Designing a nanobody against ribosomal protein bL21

The target is large ribosomal subunit protein bL21 from Saprospira: MYAIVEIKGQQFKVSEGQEIFVHRLDAKEGDQVTFDKVLLLAKDDTYQVGQPTVEAKVNTTVLEHLKGDKVIVFKKKRRKGYRKKNGHRQSFTKIKIDSIA

The starting nanobody, numbered sequentially along its chain, is: QVQLQESGGGLVQAGGSLRLSCAASGRIDSNNAIGWFRQAPGKEREFVATIRWSNSVPYYTDSVKGRFTISRDNAKNTVYLQMNSLKPDDTAVYYCAAENEEGILYTRPEVFDYWGQGTQVTVSS

Co-folded model of the target and the binder:
């Protein structure tokens, strides 16, 4: 069984027990967070396609928060004045898929 | 803005039932989630249940699963919490709260922007 869920504008194919990285959630490590923008649910031999969403939810546990690598612009897009000391890092949250129902 | 008013609290014997109501007024849209939190004396406010205004898939904290049911009546702008098989440990002030983030049902009280005044539920042994 798997679902396609939209989280902060990105779609993920998820199954129970999977760990994925999503954009930073306003939650603490150990918190439970539920996602209910489910676009597709595949269960047994059937598929439910949302119009726009399926009546399902993805229950998760927040594992950790982290920063991604710095974004570095190379070649023609990279100007010396563009590369600042502070660098931009994307904030992510690692979550575990506990259940899909 | 969203305004919330709880009702239905009271005194009940263990094993009994109560139904709480949360009447919402103001601007409610499909992305609002309405939830219930509770605060027992000397404890922090804790999550109980939440439901999104636009669908009927609720989420519950583990200690109330199978005993509590959250539901909504969009025509009345009201969310209900049906509490069955009540235990003394369920004694608390119950708060209705609202948040608005698409596709995500949070359980942290700090994420919720709007709160009711609370209704007391007391479960005697």
């Amino acid at each position: 069984m798997y679902a396609i869920v939209e989280i902060k504008g990105q779609q993920f194919k998820v199954s129970e027990g999977q760990e994925i990285f999503v954009h930073r959630l306003d939650a603490k490590e150990g918190d439970q967070v539920t996602f209910d923008k489910v676009l597709l649910l595949a269960k047994d031999d059937t598929y439910q396609v949302g119009q726009p969403t399926v009546e399902a939810k993805v229950n998760t546990t927040v594992l950790e928060h982290l920063k991604g690598d710095k974004v570095i612009v190379f070649k023609k897009k990279r100007r010396k004045g563009y590369r600042k000391k502070n660098g931009h890092r994307q904030s992510f949250t690692k979550i575990k898929i506990d259940s899909i129902a | 803005q969203v305004q919330l008013q709880e009702s239905g609290g009271g005194l009940v014997q263990a094993g009994g039932s109560l139904r709480l109501s949360c009447a919402a007024s103001g601007r409610i849209d499909s992305n609002n989630a309405i939830g219930w939190f509770r605060q027992a004396p000397g404890k922090e406010r804790e999550f109980v249940a939440t439901i999104r205004w636009s669908n009927s898939v609720p989420y519950y904290t583990d200690s109330v699963k199978g005993r509590f049911t959250i539901s909504r009546d969009n025509a009345k702008n009201t969310v209900y919490l049906q509490m069955n098989s009540l235990k003394p440990d369920d004694t608390a002030v119950y708060y209705c709260a609202a948040e608005n983030e698409e596709g995500i049902l949070y359980t942290r009280p700090e994420v919720f922007d709007y709160w009711g005044q609370g209704t007391q539920v007391t479960v005697s042994s």

Every structure and outcome here comes from a model's prediction, not from an experiment.

What happens to binding if we go with N55T and L105M? The nanobody's N55, in CDR2, grazes the target's D36. L105, in CDR3, pairs backbones with the target's T34 and rests against T34 and D36. Nothing much happens: predicted binding is roughly unchanged, and the starting design remains the incumbent, our best so far. T55 finds no steady partner, while M105 repeats leucine's contacts, as one might expect from a similarly sized hydrophobic residue.

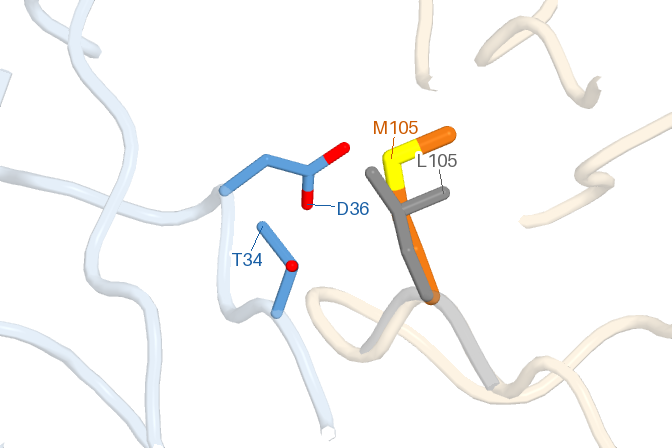
L105M beside the target's T34 and D36, with the old side chain gray, the new one orange and target residues blue. Throughout, dashed lines are the polar contacts of just the one model drawn; some don't hold up in repeat predictions, and the text doesn't count them.

Do S56G, V57I and L105M hurt or help? In CDR2, S56 hydrogen-bonds to the target's E55, and V57 lies against its E55 and K57; L105 sits on T34 and D36. They help predicted binding greatly, and this mutant becomes the incumbent. G56 gives up the hydrogen bond, while I57 and M105 keep their predecessors' partners, so the contacts don't explain the gain. Since L105M was in the previous, neutral mutant, the CDR2 pair is the likelier source, perhaps through a more flexible turn or a snugger fit.

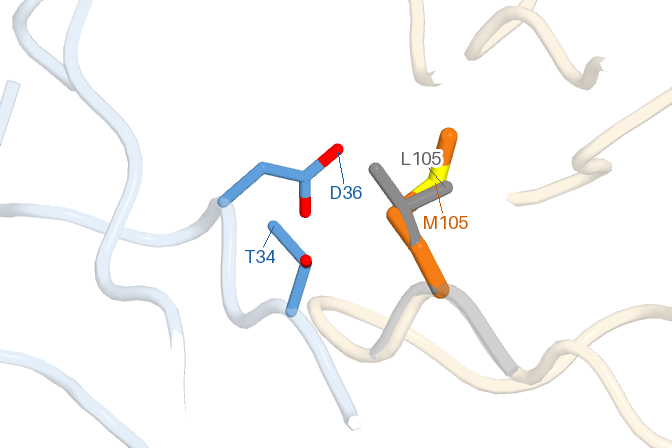
L105M with the target's T34 and D36.

Good or bad for binding: R52I with G103V? Both positions engage the target's D36, R52 from CDR2 through a salt bridge and G103 from CDR3 through a backbone hydrogen bond. Very bad, the model predicts, and it can no longer place the nanobody reliably. Isoleucine cannot form the salt bridge, and valine may crowd the close backbone approach that glycine allows. Either could be responsible.

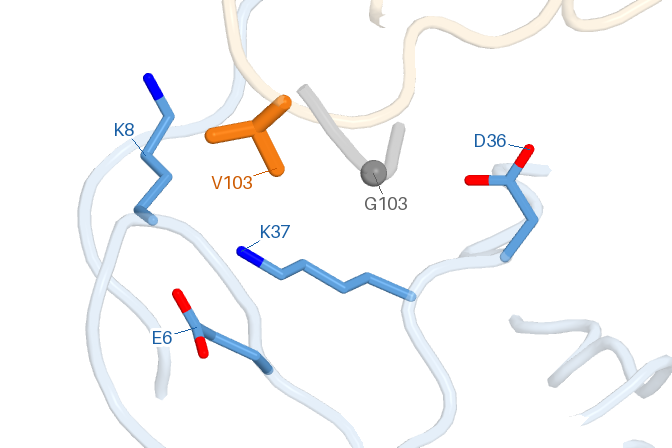
G103V, overlaid on the incumbent's pose, near the target's E6, K8, D36 and K37.

What do R52K, P58L and T107L do to binding? R52 has its salt bridge to the target's D36, P58 in CDR2 hydrogen-bonds through its backbone to the target's K57, and T107 in CDR3 brushes Q32. Predicted binding gets weaker. Yet K52 keeps the bridge, L58 keeps the hydrogen bond, L107 settles against Q32, and Y106 gains contact with the target's V33. The loss has no evident cause in these contacts, though replacing a rigid proline might loosen the loop.

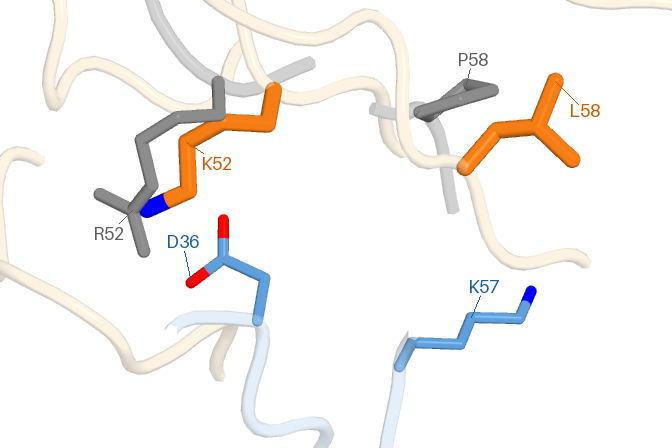
R52K and P58L with the target's D36 and K57.

Does pairing I57T with T107D hurt or help? I57 leans on the target's E55 and K57, and T107 just reaches its Q32. It hurts badly in the prediction, leaving no trustworthy pose. Threonine offers less nonpolar surface to the carbon stems of those two target side chains, and aspartate may be unwelcome near the target's acidic D26 and D31.

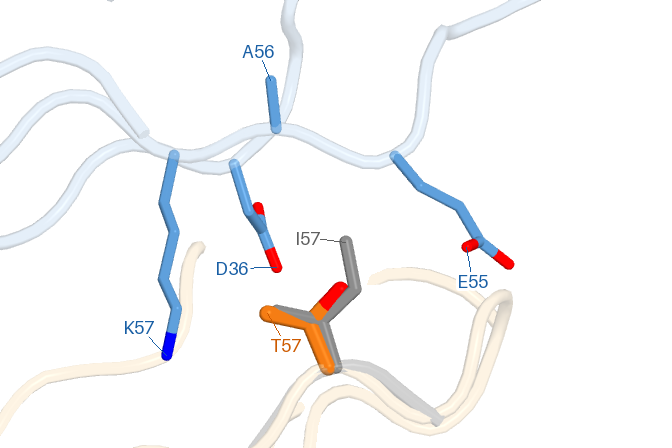
I57T, overlaid on the incumbent's pose, with the target's D36, E55, A56 and K57.

Are I57K and Y59D good or bad for binding? I57 rests on the target's E55 and K57, while Y59, also in CDR2, skims its Q32, T34, K57 and N59. Bad, according to the model. The new lysine keeps isoleucine's partners and hydrogen-bonds to the target backbone at D36, V54 and A56, and D59 hydrogen-bonds to T34. These bonds may not repay the cost of pulling two charged groups away from water.

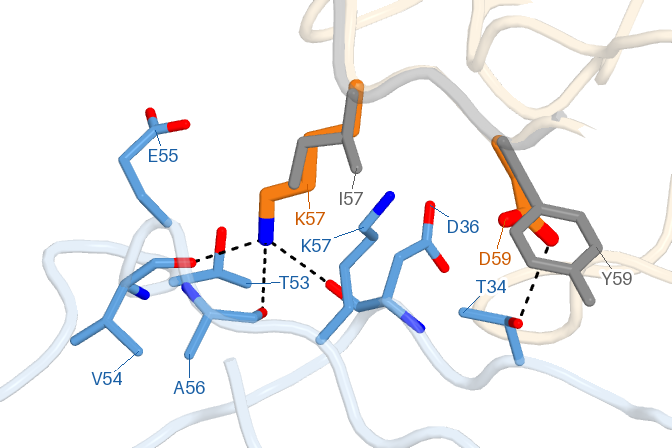
I57K and Y59D among the target's T34, D36 and T53 through K57.

What happens if we go with Y59T, I104E and M105L? Y59 lightly touches the target around Q32 and T34. In CDR3, I104 nestles against the target's K8 and F35, and M105 lies along T34 and D36. Predicted binding gets much weaker, with no dependable pose. Leucine already fitted at 105 in the starting design, so suspicion falls on the charge placed beside F35's ring or on the lost tyrosine.

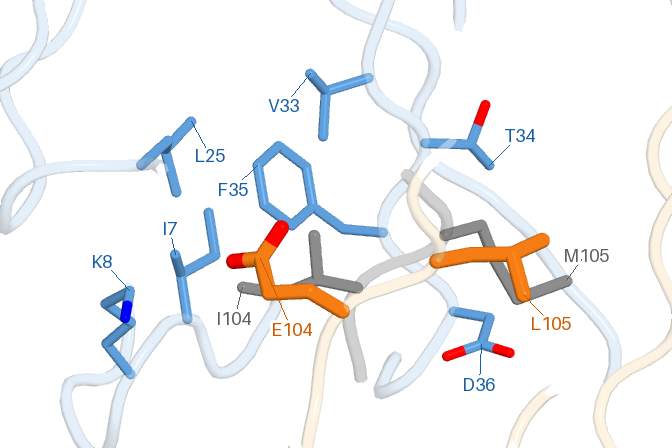
I104E and M105L, overlaid on the incumbent's pose, with target residues including K8, T34, F35 and D36.

Will R52N and Y106K hurt or help? R52 pairs its charge with the target's D36. Y106, in CDR3, covers the target's L25 and D26 and hydrogen-bonds to the D26 backbone. They are predicted to hurt severely, and the model cannot settle on a complex. Asparagine is short and neutral, and lysine lacks a broad ring, so two anchors probably go at once.

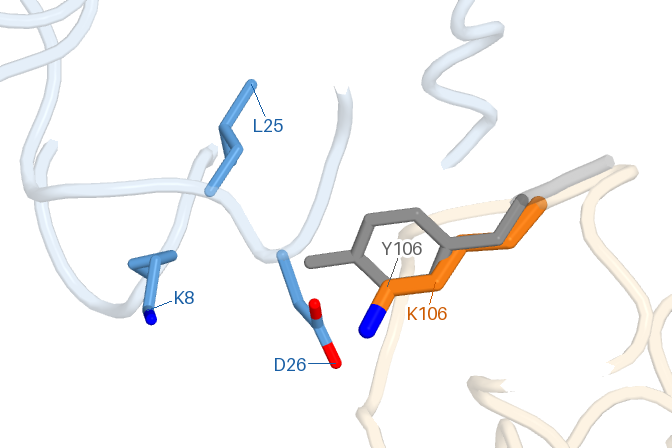
Y106K near the target's K8, L25 and D26.

Good or bad: G103F with R108L? G103 bonds backbone to backbone with the target's D36. R108, in CDR3, forms a salt bridge with D26 and stretches across A27, K28 and D31, despite sharing K28's positive charge. Very bad for predicted binding, and no convincing pose emerges. Leucine would relieve that repulsion but forfeit the salt bridge, while phenylalanine may not fit where glycine did.

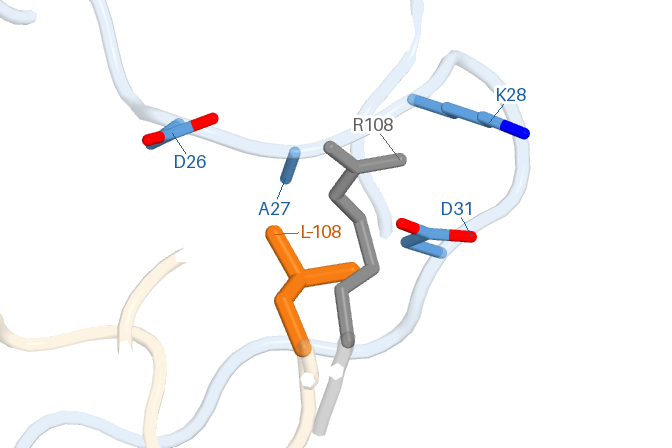
R108L, overlaid on the incumbent's pose, with the target's D26, A27, K28 and D31.

What happens when R108L comes with M105L instead? M105 lies on the target's T34 and D36, and R108 spans D26 to D31. Modelled binding falls sharply, again without a reliable pose. Because leucine at 105 was compatible with the starting interface, this points more directly at R108, whose reach and charge seem to suit this largely acidic patch.

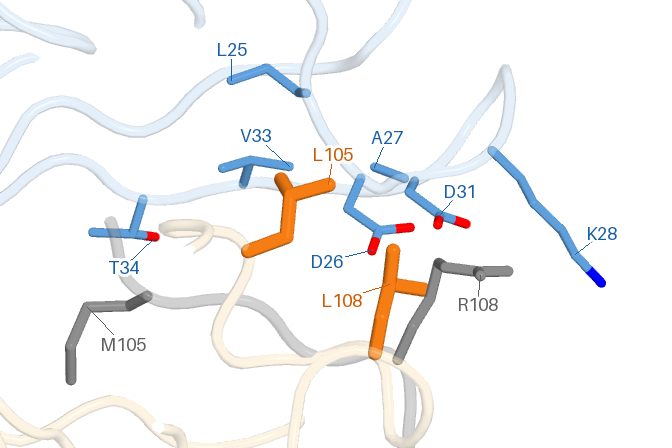
M105L and R108L, overlaid on the incumbent's pose, with target residues including D26, K28, D31 and T34.

Do Y106F and V111K hurt or help? Y106 rests on the target's L25 and D26 and bonds to the D26 backbone; V111, later in CDR3, also touches D26. They hurt predicted binding. K111 gains a salt bridge to D26, but F106, lacking the hydroxyl, hardly reaches that residue. E101 and I104 also lose the target's K8, and R108 loses A27, suggesting that the loop sits less securely.

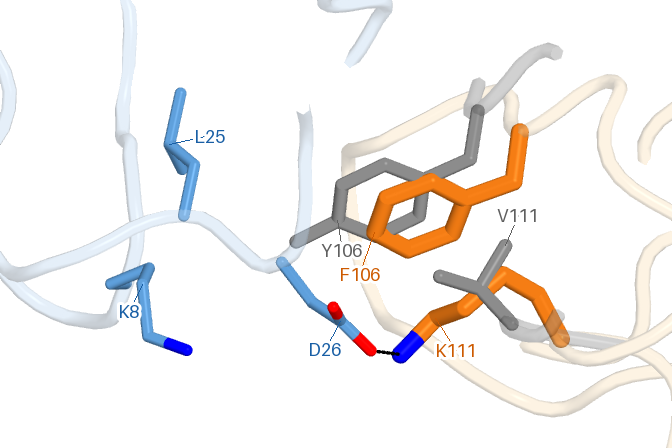
Y106F and V111K with the target's K8, L25 and D26.

Is E101R with M105L good or bad? E101, in CDR3, makes a salt bridge with the target's K8, and M105 sits on T34 and D36. Bad, in the model's estimate. L105 retains methionine's contacts, but R101 has no lasting partner. The lost charge pair is a plausible cost, although the two mutations aren't separated here.

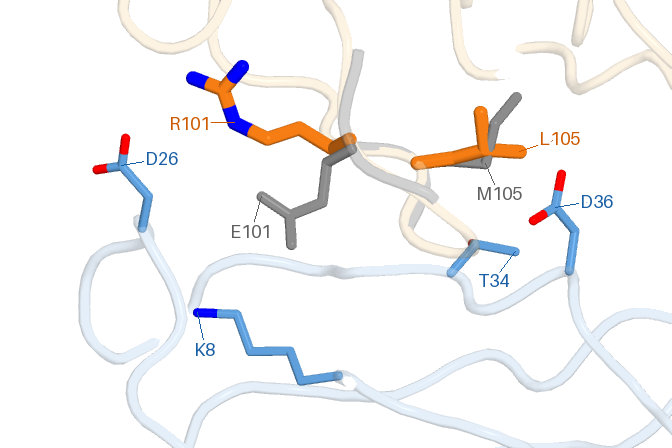
M105L and E101R with the target's K8, D26, T34 and D36.

What becomes of binding with Y106H and V111K? Y106 contacts the target's L25 and D26, and V111 rests against D26. It is predicted to weaken. H106 makes no steady contact. K111 forms a salt bridge with D26 and a hydrogen bond to its backbone, but R108 loses its own bridge there and its contact with A27, and I104 comes off K8. The lysine may be competing with R108, while the smaller ring fails to stand in for tyrosine.

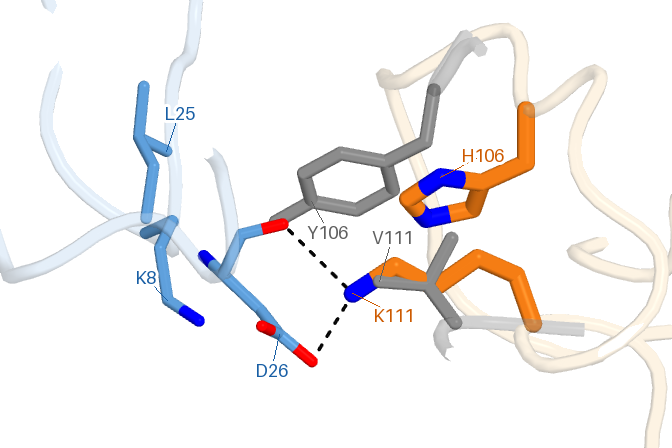
Y106H and V111K with the target's K8, L25 and D26.

Does combining G103L and I104A hurt or help? G103 hydrogen-bonds to the backbone of the target's D36, and I104 fits against K8 and F35. It hurts predicted binding heavily, and the pose becomes uncertain. The pair adds bulk where the backbones meet and removes it from a hydrophobic contact, and either change could unseat CDR3.

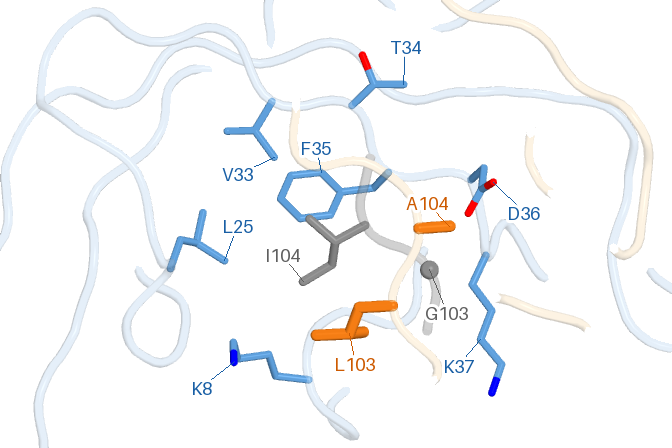
G103L and I104A, overlaid on the incumbent's pose, with target residues including K8, F35, D36 and K37.

Good or bad for binding: N55T with P58D? N55 only grazes the target's D36, and P58 makes a backbone hydrogen bond to the target's K57. Very good, the model predicts, and this mutant becomes the incumbent. D58 keeps that bond and adds a salt bridge to the same lysine, while the nanobody's Y59 settles onto the target's Q32 and N59. T55 merely brushes D36 and E55, so the new charge pair is the likelier explanation.

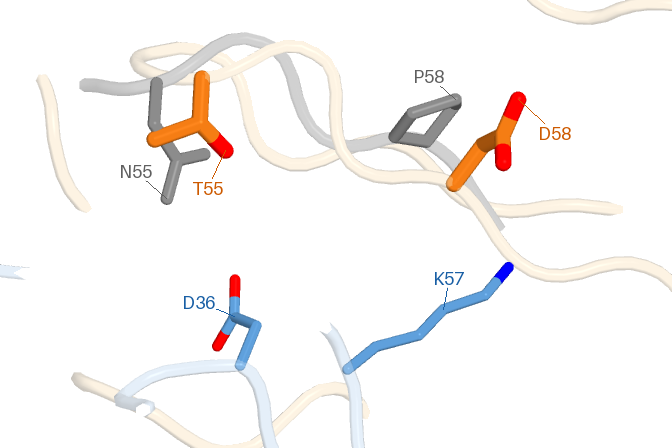
P58D and N55T with the target's D36 and K57.

What happens if we go with E101R and M105L on this incumbent? As before, E101 pairs with the target's K8 and M105 lies on T34 and D36. Predicted binding is about the same, and the incumbent stays. R101 just reaches the target's D26, L105 keeps the usual contacts, and R108 gains a salt bridge to D31. That bridge or the revised CDR2 may compensate, so this pair's cost apparently depends on its background.

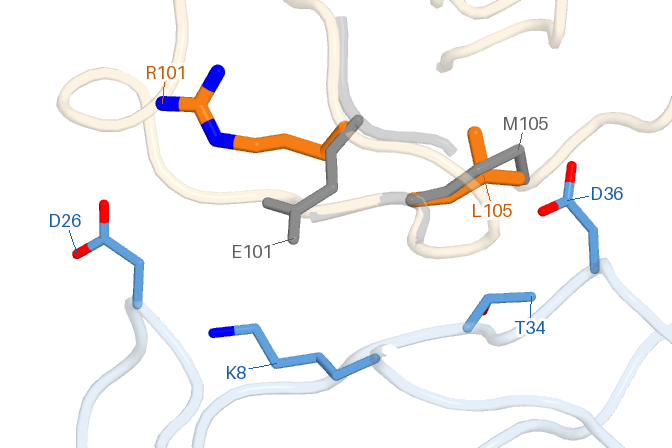
M105L and E101R beside the target's K8, D26, T34 and D36.

Do I57R, D58W and Y59H hurt or help? I57 now touches the target's D36, E55 and K57. D58 holds that lysine by salt bridge and backbone bond, and Y59 hydrogen-bonds to Q32 while covering Q32, T34 and N59. They hurt a great deal in the prediction. R57 hydrogen-bonds to the target's T53 and the backbone of D36 and V54, but packs only against E55. W58 keeps just the backbone bond, H59 scarcely meets T34, and M105 loses its packing there. The new hydrogen bonds seem poor compensation for the lost charge pair and close fit.

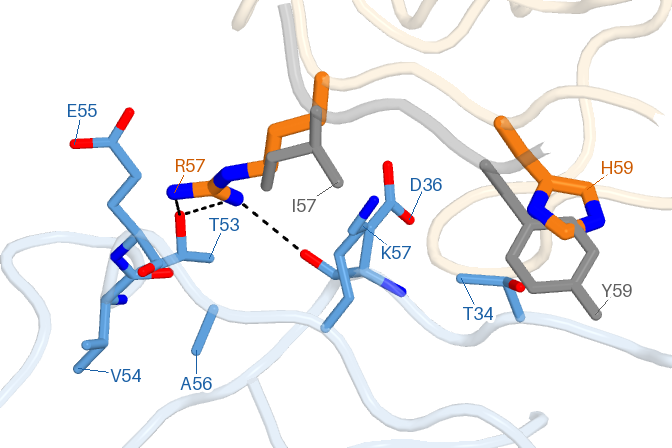
I57R and Y59H among the target's T34, D36 and T53 through K57.

Are I57L and T107V good or bad? I57 sits against the target's D36, E55 and K57, while T107 now rests on Q32 and hydrogen-bonds to its backbone. Very bad for modelled binding, mild as they look. L57 retains only E55, V107 has no hydroxyl and hardly touches Q32, and Y59 loses its packing on the target's Q32 and N59. Both branching and a small polar group may matter here.

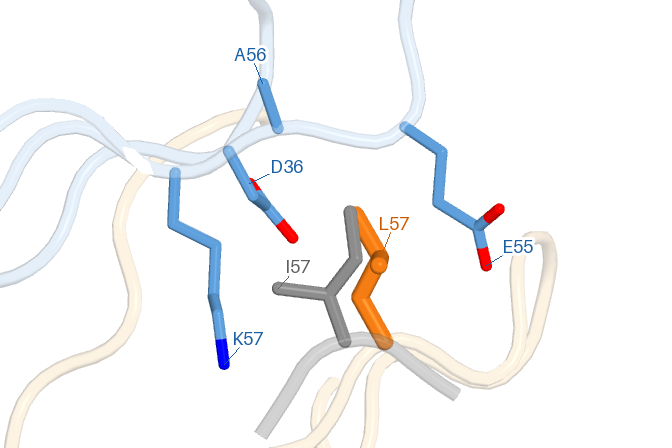
I57L with the target's D36, E55, A56 and K57.

What happens to binding with I57L and I104L? I57 contacts the target's D36, E55 and K57, and I104 contacts K8 and F35. It is predicted to drop steeply, with no reliable pose. Leucine has the same atoms as isoleucine but branches farther from the backbone, which suggests that shape matters at one or both sites.

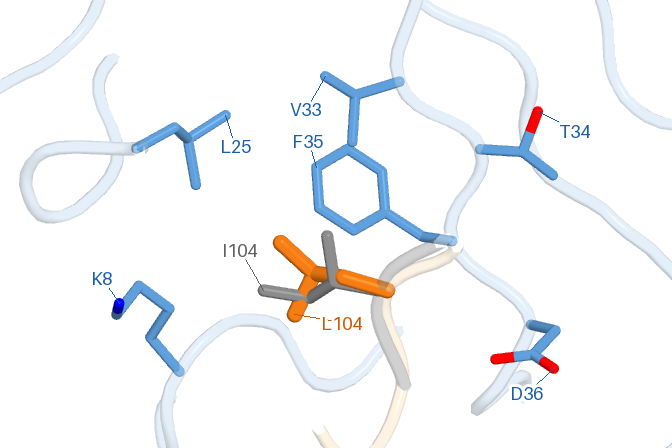
I104L, overlaid on the incumbent's pose, with target residues including K8, V33, T34 and F35.

The best design overall carries N55T, S56G, V57I, P58D and L105M. It has a confidently modelled interface and is predicted to bind far better than the starting nanobody: QVQLQESGGGLVQAGGSLRLSCAASGRIDSNNAIGWFRQAPGKEREFVATIRWSTGIDYYTDSVKGRFTISRDNAKNTVYLQMNSLKPDDTAVYYCAAENEEGIMYTRPEVFDYWGQGTQVTVSS

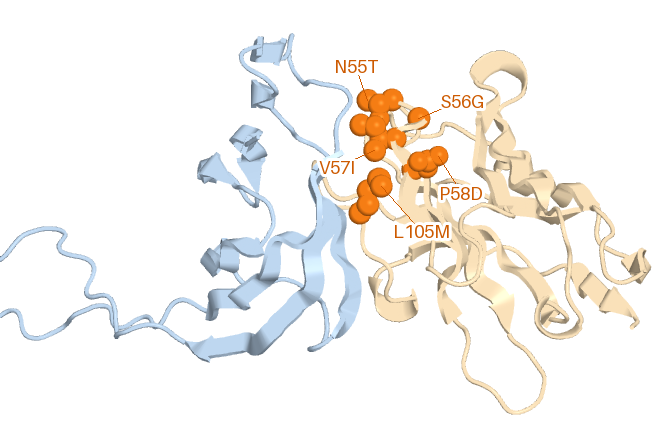
The final complex, with the target pale blue, the nanobody pale orange and side chains that differ from the start as orange spheres.

The predictions favor a binder that lays CDR3 backbone to backbone against the target's T34 and D36, with glycine at 103 and methionine or leucine at 105. Around that core, they favor I104 against the target's K8 and F35, Y106 on L25, D26 and V33, and the hydroxyl of T107 by Q32. R108 supplies a long, positive side chain for the target's D26, with V111 alongside. E101 and E102 meet the target's K8 and K37, although E101 looks negotiable and E102 was never varied.

In CDR2, the predictions favor R52 facing the target's D36, isoleucine at 57 against its D36, E55 and K57, an aspartate at 58 for that lysine, and tyrosine at 59 across Q32, T34 and N59. Threonine at 55 and glycine at 56 accompanied the gains while making little contact.

Mutations always came in groups, so blame on any single one is an inference. Still, the predictions argue against bulk at 103, losing the positive charge at 52 or 108, replacing either tyrosine, and changing the isoleucines at 57 and 104, even to leucine. They also discourage trading a close fit for extra polar bonds, as the mutants with lysine or arginine at 57, or lysine at 111, all scored below their incumbents.